# Editing a minibinder against a hydrogenase expression/formation protein

A tryptophan on a helix of the target, a hydrogenase expression/formation protein from Rhodocyclales, offered a broad aromatic surface in a site that also held valines and charged side chains. The binder was a 94-residue minibinder. All structures and binding outcomes here were computed, with no affinity measurements behind them.

Target sequence: MTSPDALENALQRLAQRDGFQRLEASDLPAFAAAPGTAVLLLTDDPVRCPEAWDMVVVLPEALKAVPGLRPAVAAPEASRAIAAGFGITRYPALLVLRGEGAAPGHDYVGALEGMRDWQVLVQSLATLAAAPAGRRPGIGIPVLGAGPSSCH

Starting binder sequence: GSPLRTLEKDALVDGREYELILEERDDDRRALLRDVRTGKTYEINRDKPPRREDGKRYLELIDVDTGTVVEDERFSPVIAEFLQDFYSGRIRLQ

Computed backbone of the complex, before any changes:
């Protein structure tokens, strides 16, 4: 069973060793508006979603292969609040934003929902790092048919 | 000689908590898992490619104290590919 300290230790290591900013949902507007392109890791409860922890391990290394992205992470509760605003329903997720100089709600570059193989992760991040920002996805539209589970 | 470089990560392998430790000196590389509950340390066998089964990857672990094979452990494809790139030198420690 994963202890309560395991999540906190992982987030602390990302912040201390890998330069990630830890966000609450209320921090997001200022974070997105800062210069450059942001990538935000959205996490889930490690008991429900052990695979989300693979992203904690590999994302810092993928960001060395795709330099120039400003990294952040949100704990599960903050992640759920943020994800709702972008229609994100599967974890782990990466949210890519570029809000400097943009109109409100026009900071969205893209998102990756769910776990990816290493090569796909690196290529997808490179693609998103070069992509333009635009309008956030529509919110509250019901999903017709079943979507995949929140973890798999 | 050259300085030893290390990288430490918190990892979950098949629901268990490990510290993943990567070590690199020149072209000599090791990937270790330390079970955080027991302190037991295993090396991920660099010489055996991951076994693929049903979309999962199984890596052979070697007990660092005894040198014997312990068992295949299930890893996600992303971790397994990351480790292969480390052992091949495509990922270098800084």
């Amino acid at each position: 069973m994963t202890s309560p300290d395991a999540l906190e230790n992982a987030l602390q290591r990302l912040a201390q060793r890998d330069g990630f900013q830890r966000l609450e949902a209320s921090d997001l507007p200022a974070f997105a508006a800062a210069p450059g392109t942001a990538v935000l890791l959205l996490t889930d409860d490690p008991v429900r979603c052990p695979e989300a922890w693979d992203m904690v391990v590999v994302l810092p290394e993928a960001l060395k292969a795709v330099p120039g992205l400003r990294p952040a992470v949100a704990a599960p509760e903050a992640s759920r609040a943020i994800a709702a605003g972008f229609g994100i329903t599967r974890y782990p997720a990466l949210l890519v934003l570029r809000g400097e100089g943009a109109a409100p709600g026009h900071d969205y570059v893209g998102a990756l929902e769910g776990m990816r193989d290493w090569q796909v992760l690196v290529q997808s991040l490179a693609t998103l790092a070069a992509a333009p920002a635009g309008r956030r996805p529509g919110i509250g539209i019901p999903v017709l048919g079943a979507g995949p589970s929140s973890c798999h | 000689g050259s300085p030893l470089r290390t990288l430490e990560k918190d990892a979950l392998v098949d629901g268990r908590e490990y510290e993943l430790i990567l070590e690199e000196r020149d072209d000599d590389r090791r990937a270790l898992l330390r079970d955080v509950r027991t302190g037991k340390t295993y090396e991920i066998n660099r010489d055996k490619p991951p076994r693929r089964e049903d979309g999962k990857r199984y890596l052979e672990l070697i007990d660092v104290d005894t040198g014997t094979v312990v068992e295949d452990e299930r890893f996600s494809p992303v971790i397994a590919e990351f480790l292969q790139d480390f052992y091949s030198g495509r990922i270098r420690l800084q």

The binder engaged mainly through its first strand (L7 to L12) and first helix. The strand ran past target R13, W53, V57 and E61, while the helix covered target D54, V57, V58, E61 and W118. Each mutant was made from, and compared with, the best design so far, called the parent sequence.

## K9->H

K9->H was predicted to impair binding. In the first strand, K9 had lain against target V57 and E61, hydrogen bonding to the V57 backbone and forming a salt bridge with E61. The mutant had no reliable pose, but a shorter, mostly neutral histidine plausibly could not replace those bonds.

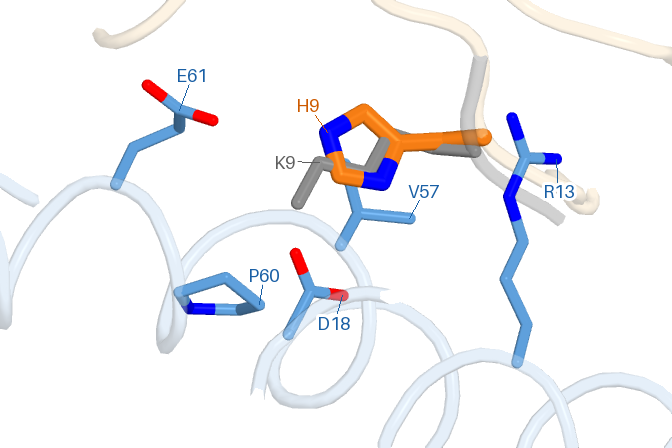
K9->H with target R13, D18, V57, P60 and E61, showing the old side chain in gray, the new in orange and target residues in blue. Each close-up shows one of several predicted models, with close polar atoms joined by dashes; the text follows the consensus of the predictions, so the two can differ.

## L12->A + F82->N

The pair L12->A + F82->N was computed to be unfavorable. Strand residue L12 had rested on target W53, and helix residue F82 on target V58, E61 and W118. Both edits removed nonpolar surface, but their effects could not be separated, and the binder's placement became uncertain.

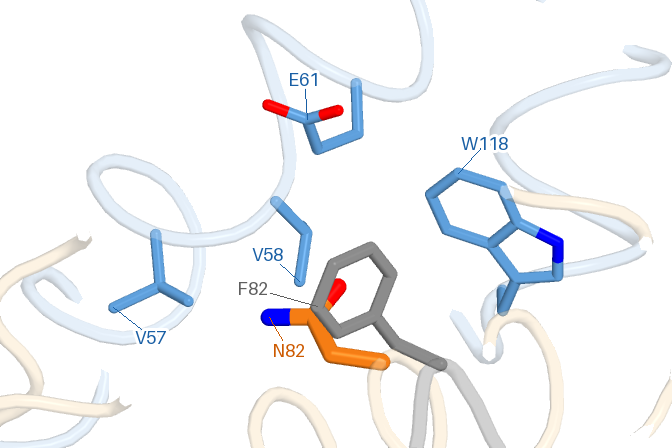
F82->N overlaid on the parent pose, with target V57, V58, E61 and W118.

## F82->E

F82->E impaired predicted binding. No dependable complex emerged, possibly because glutamate replaced the ring covering target V58 and W118 with a negative charge near target E61.

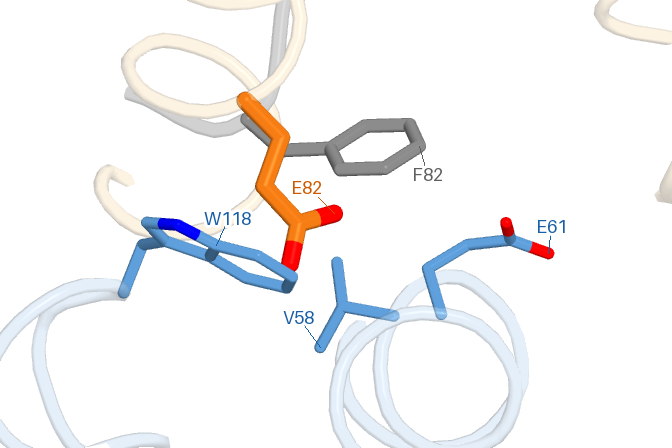
F82->E overlaid on the parent pose, with target V58, E61 and W118.

## I79->K

The helix edit I79->K was computed to be unfavorable. Isoleucine had sat against target D54 and V57, whereas the mutant could not be placed reliably. Lysine might have paired with D54, but a branched nonpolar side chain apparently suited this spot better.

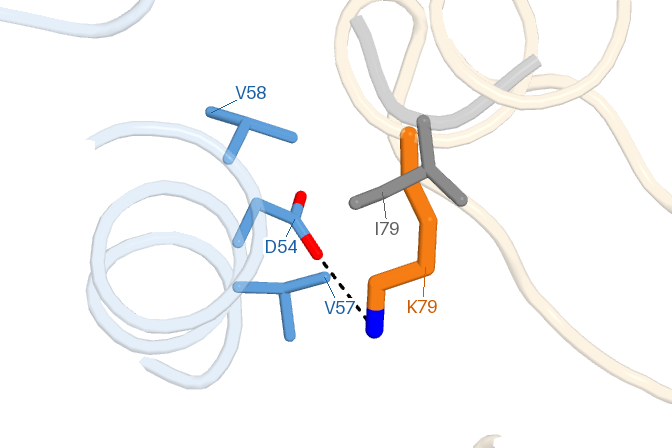
I79->K beside target D54, V57 and V58.

## A11->L

A11->L was predicted to improve binding greatly, and this mutant became the parent sequence. The strand alanine had grazed target V57, and leucine grazed both D54 and V57. Extra nonpolar bulk may have helped, although such light contacts did not explain so large a gain.

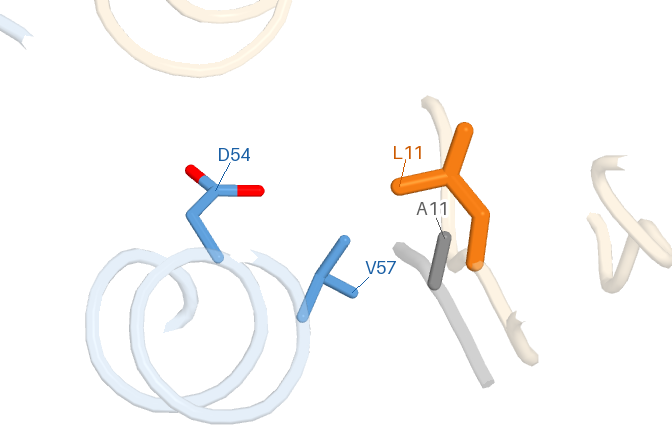
A11->L beside target D54 and V57.

## F82->Q

F82->Q was computed to be strongly unfavorable and gave no trustworthy pose. Since glutamine is neutral, charge repulsion could not account for every result at this position. Loss of the aromatic ring against target V58, E61 and W118 was the likelier common cause.

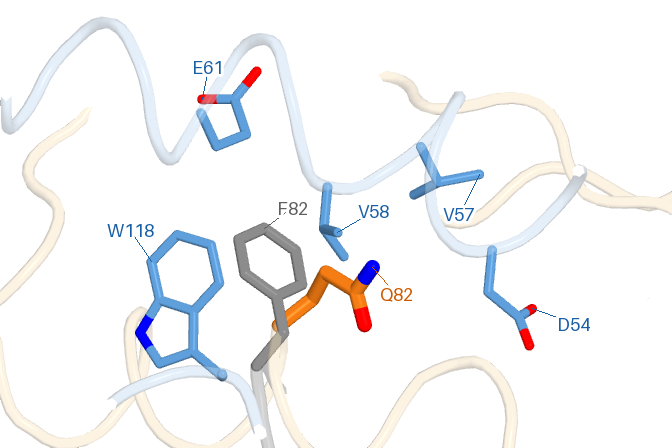
F82->Q overlaid on the parent pose, with target D54, V57, V58, E61 and W118.

## K9->H in the L11 background

Repeated alongside binder L11, K9->H sharply impaired predicted binding. Histidine still touched target V57 but lost the hydrogen bond to its backbone and the packing and salt bridge with target E61. A new backbone hydrogen bond between binder E8 and target R17 evidently did not compensate.

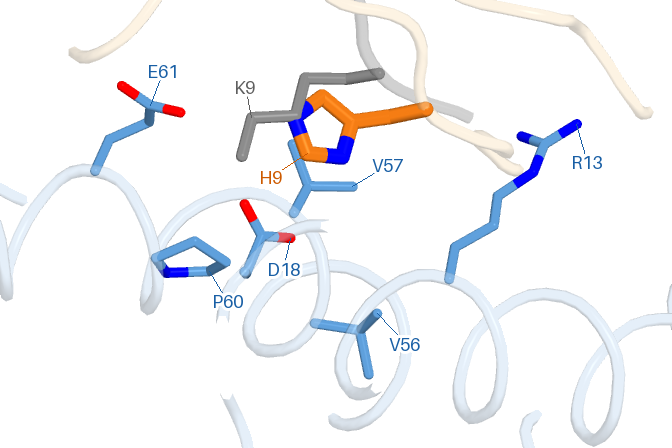
K9->H among target R13, D18, V56, V57, P60 and E61.

## L7->T

The strand edit L7->T was predicted to impair binding. Leucine had leaned on target E61, which the smaller threonine scarcely reached. That loss probably outweighed the closer contact gained between binder L11 and target V57.

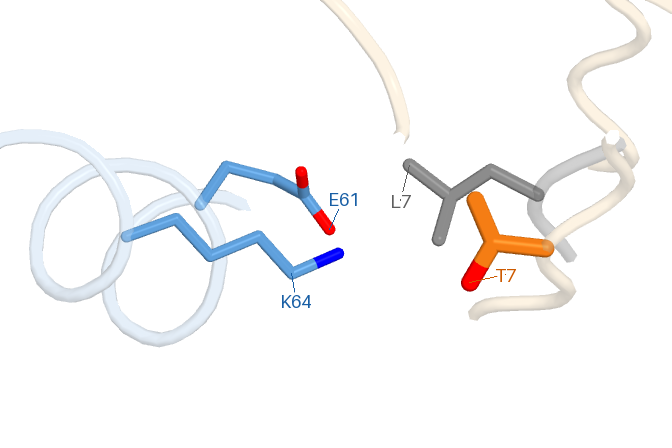
L7->T near target E61 and K64.

## L11->F

The computed effect of L11->F was unfavorable. Phenylalanine settled against target V57, where leucine had only brushed D54 and V57. The contacts left the decline unexplained, though a rigid ring may have fitted less easily.

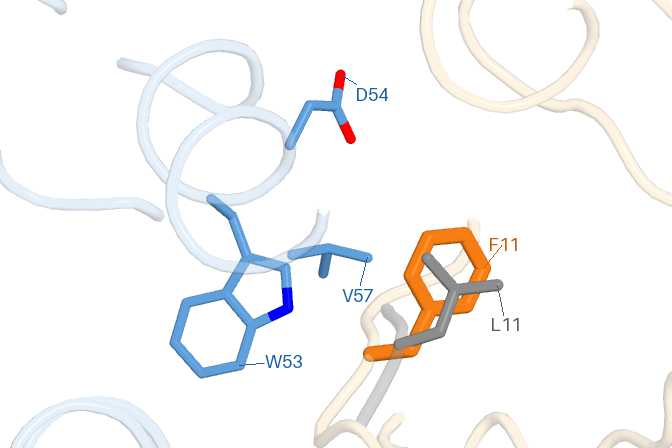
L11->F with target W53, D54 and V57.

## I79->Y + D85->L

Together, the helix edits I79->Y + D85->L were predicted to impair binding severely, leaving the pose unresolved. I79 had contacted target D54 and V57, while D85 had lain against target W118 and hydrogen bonded to it and Q119. Crowding by tyrosine, leucine's inability to form those bonds, or both could have been responsible.

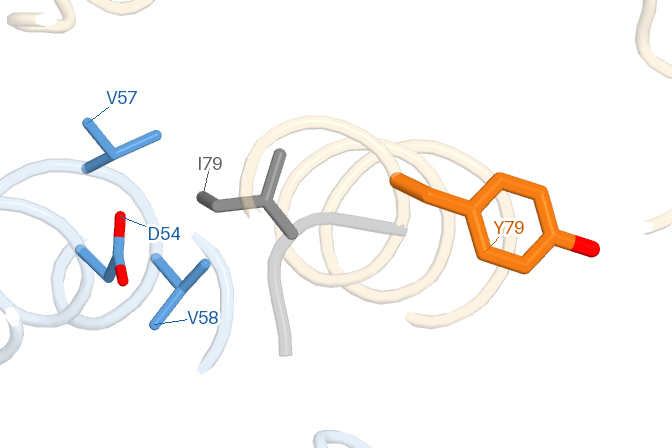
I79->Y overlaid on the parent pose, with target D54, V57 and V58.

## R46->K

R46->K was computed to be favorable and joined L11 in the parent sequence. Neither arginine nor lysine at this loop position made a persistent target contact. Binder L11 now rested on target V57, so any benefit was presumably indirect.

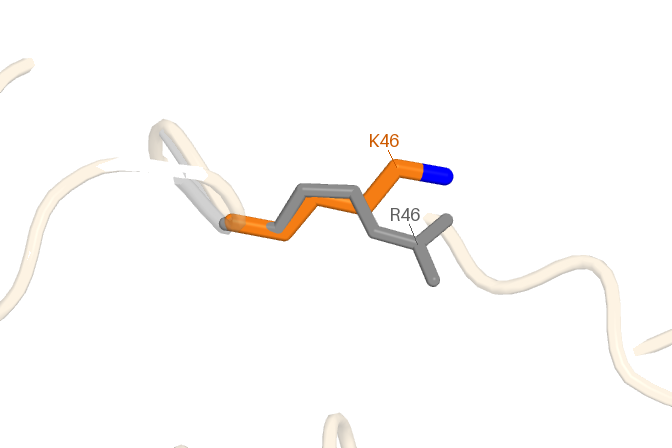
R46->K, with no target residue near enough to be drawn.

## L7->R + K9->H

The combination L7->R + K9->H was predicted to improve binding, and both edits were carried forward. Where leucine had simply touched target E61, R7 formed salt bridges with target D18 and E61, despite the nearby positive charge of target K64. H9 lacked lysine's salt bridge and backbone bond, but lay against target V57 and E61 and hydrogen bonded to E61.

Elsewhere, binder D10 gained contact with target A10, and binder E17 with target S3 and A6, while binder V78 withdrew from target D54, V58 and W118. Arginine may have taken over the charge pairing and so made histidine acceptable, but L7->R was never examined alone.

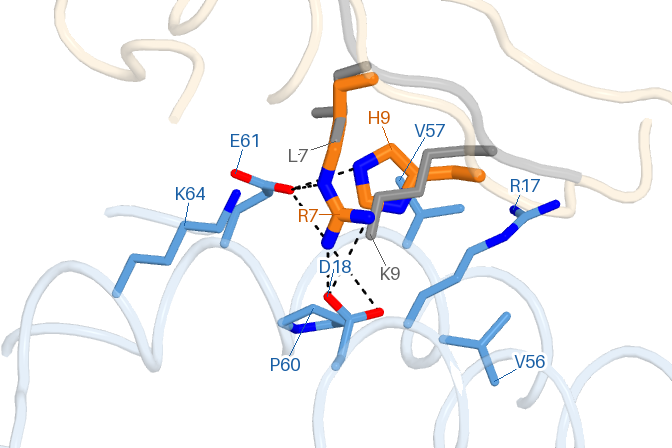
L7->R + K9->H among target R17, D18, V56, V57, P60, E61 and K64.

## L11->I + R90->F

L11->I + R90->F was computed to be highly unfavorable. L11 had met target V57, and loop residue R90 had lain on target W118. With no credible pose, the cause could have been altered branching at position 11, loss of arginine beside the tryptophan ring, or both.

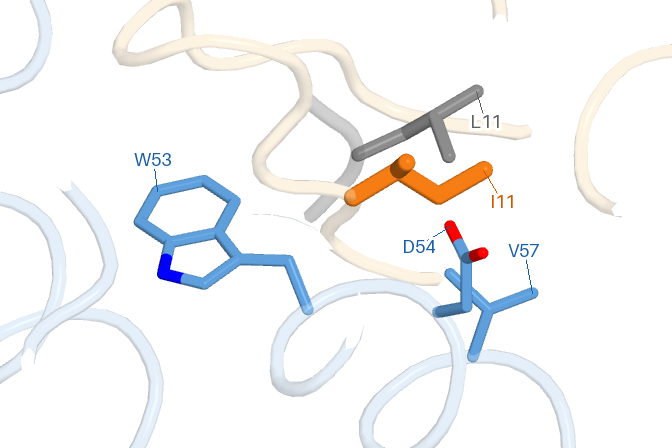
L11->I overlaid on the parent pose, with target W53, D54 and V57.

## E17->K + E19->A

Predicted binding was greatly impaired by E17->K + E19->A in the second strand. K17 lost glutamate's hydrogen bond to the target S3 backbone and only skimmed target A6, while A19 gave up the salt bridge with target R17. Binder V78 regained its earlier contacts, which apparently could not offset these losses.

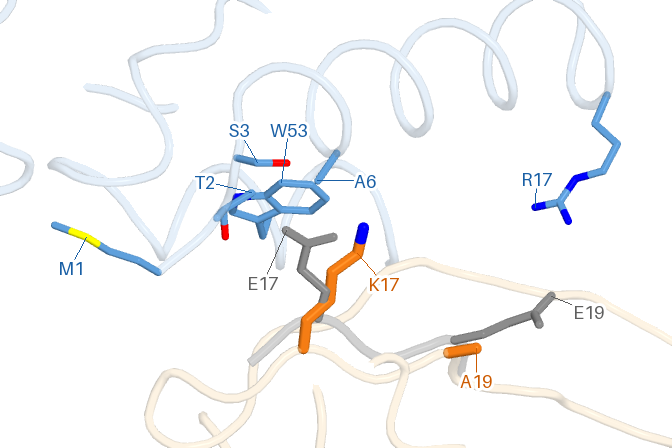
E17->K + E19->A with target M1, T2, S3, A6, R17 and W53.

## D85->G

D85->G was predicted to impair binding markedly. Glycine abandoned aspartate's contact with target W118, and binder R90 lost that contact too, although binder F82 gained it. Binder E81 and F82 also parted from target D117 and V57, respectively, suggesting that the flexible glycine unsettled the helix.

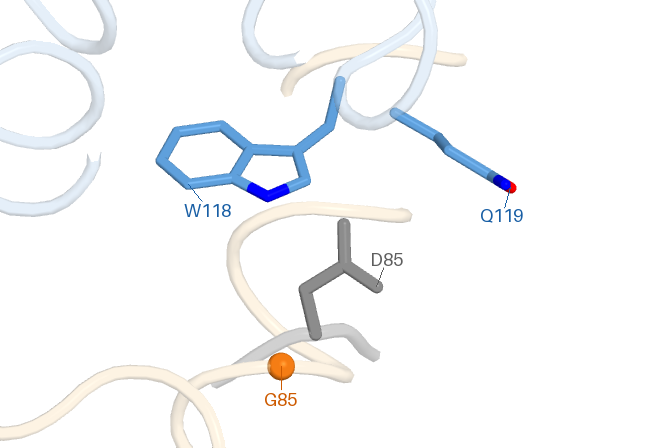
D85->G beside target W118 and Q119.

## E19->I + R90->G

The mutant E19->I + R90->G was computed to be unfavorable. I19 lost the salt bridge to target R17, and G90 no longer reached target W118. Either loss could have mattered, and renewed packing of binder V78 on target D54, V58 and W118 seemed insufficient to compensate.

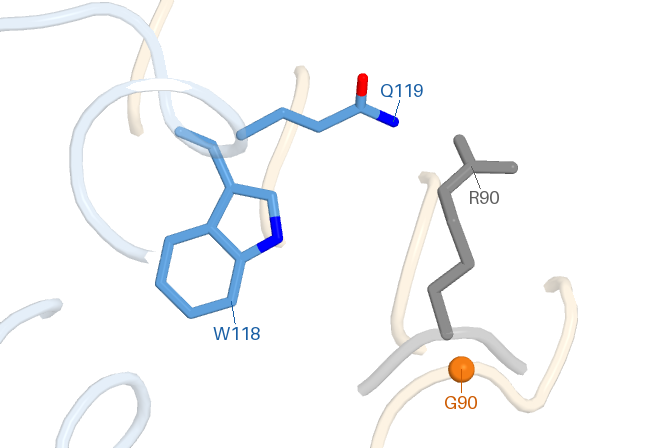
R90->G near target W118 and Q119.

## H9->V

H9->V strongly impaired predicted binding and yielded no well-defined complex. Histidine had contacted target V57 and E61, and valine could not reproduce its hydrogen bond to E61. This position therefore appeared to need a polar link as well as packing.

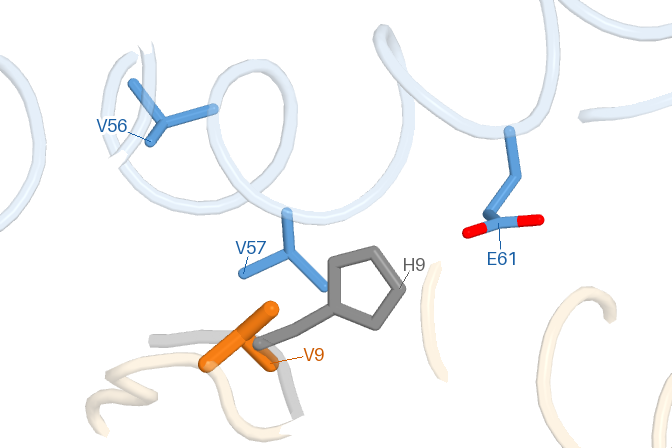
H9->V with target V56, V57 and E61.

## A11->L + R46->K + L7->R + K9->H

The best design overall carried A11->L + R46->K + L7->R + K9->H. It was predicted to bind far better than the starting binder, with a confidently modelled interface.

Final binder sequence: GSPLRTREHDLLVDGREYELILEERDDDRRALLRDVRTGKTYEINKDKPPRREDGKRYLELIDVDTGTVVEDERFSPVIAEFLQDFYSGRIRLQ

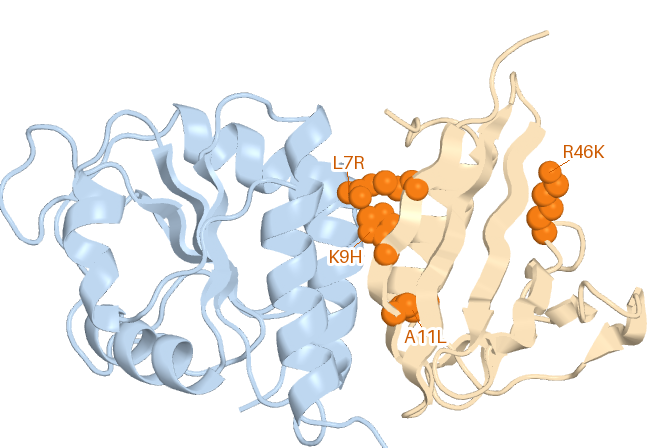
The final complex, with the target in pale blue, the binder in pale orange and side chains that differ from the start as orange spheres.

## What the target wants from a binder

Along the binder's first strand, the predictions favored a positive charge paired with target E61, supplied by K9 or, better, by R7 with a hydrogen-bonding H9. At position 11, beside target V57, they preferred leucine to alanine or phenylalanine. On the binder's helix, they favored nonpolar I79 and aromatic F82 over target V57 and V58, and D85 against target W118. Lysine was preferred at binder position 46, without a direct contact to explain it.

Paired edits gave less specific support for keeping binder E17 and E19 acidic near target S3 and R17, binder L12 on target W53, and binder R90 on target W118.

The predictions argued against polar replacements for binder I79 or F82, glycine at 85, threonine at 7, valine at 9, and histidine at 9 without the accompanying R7.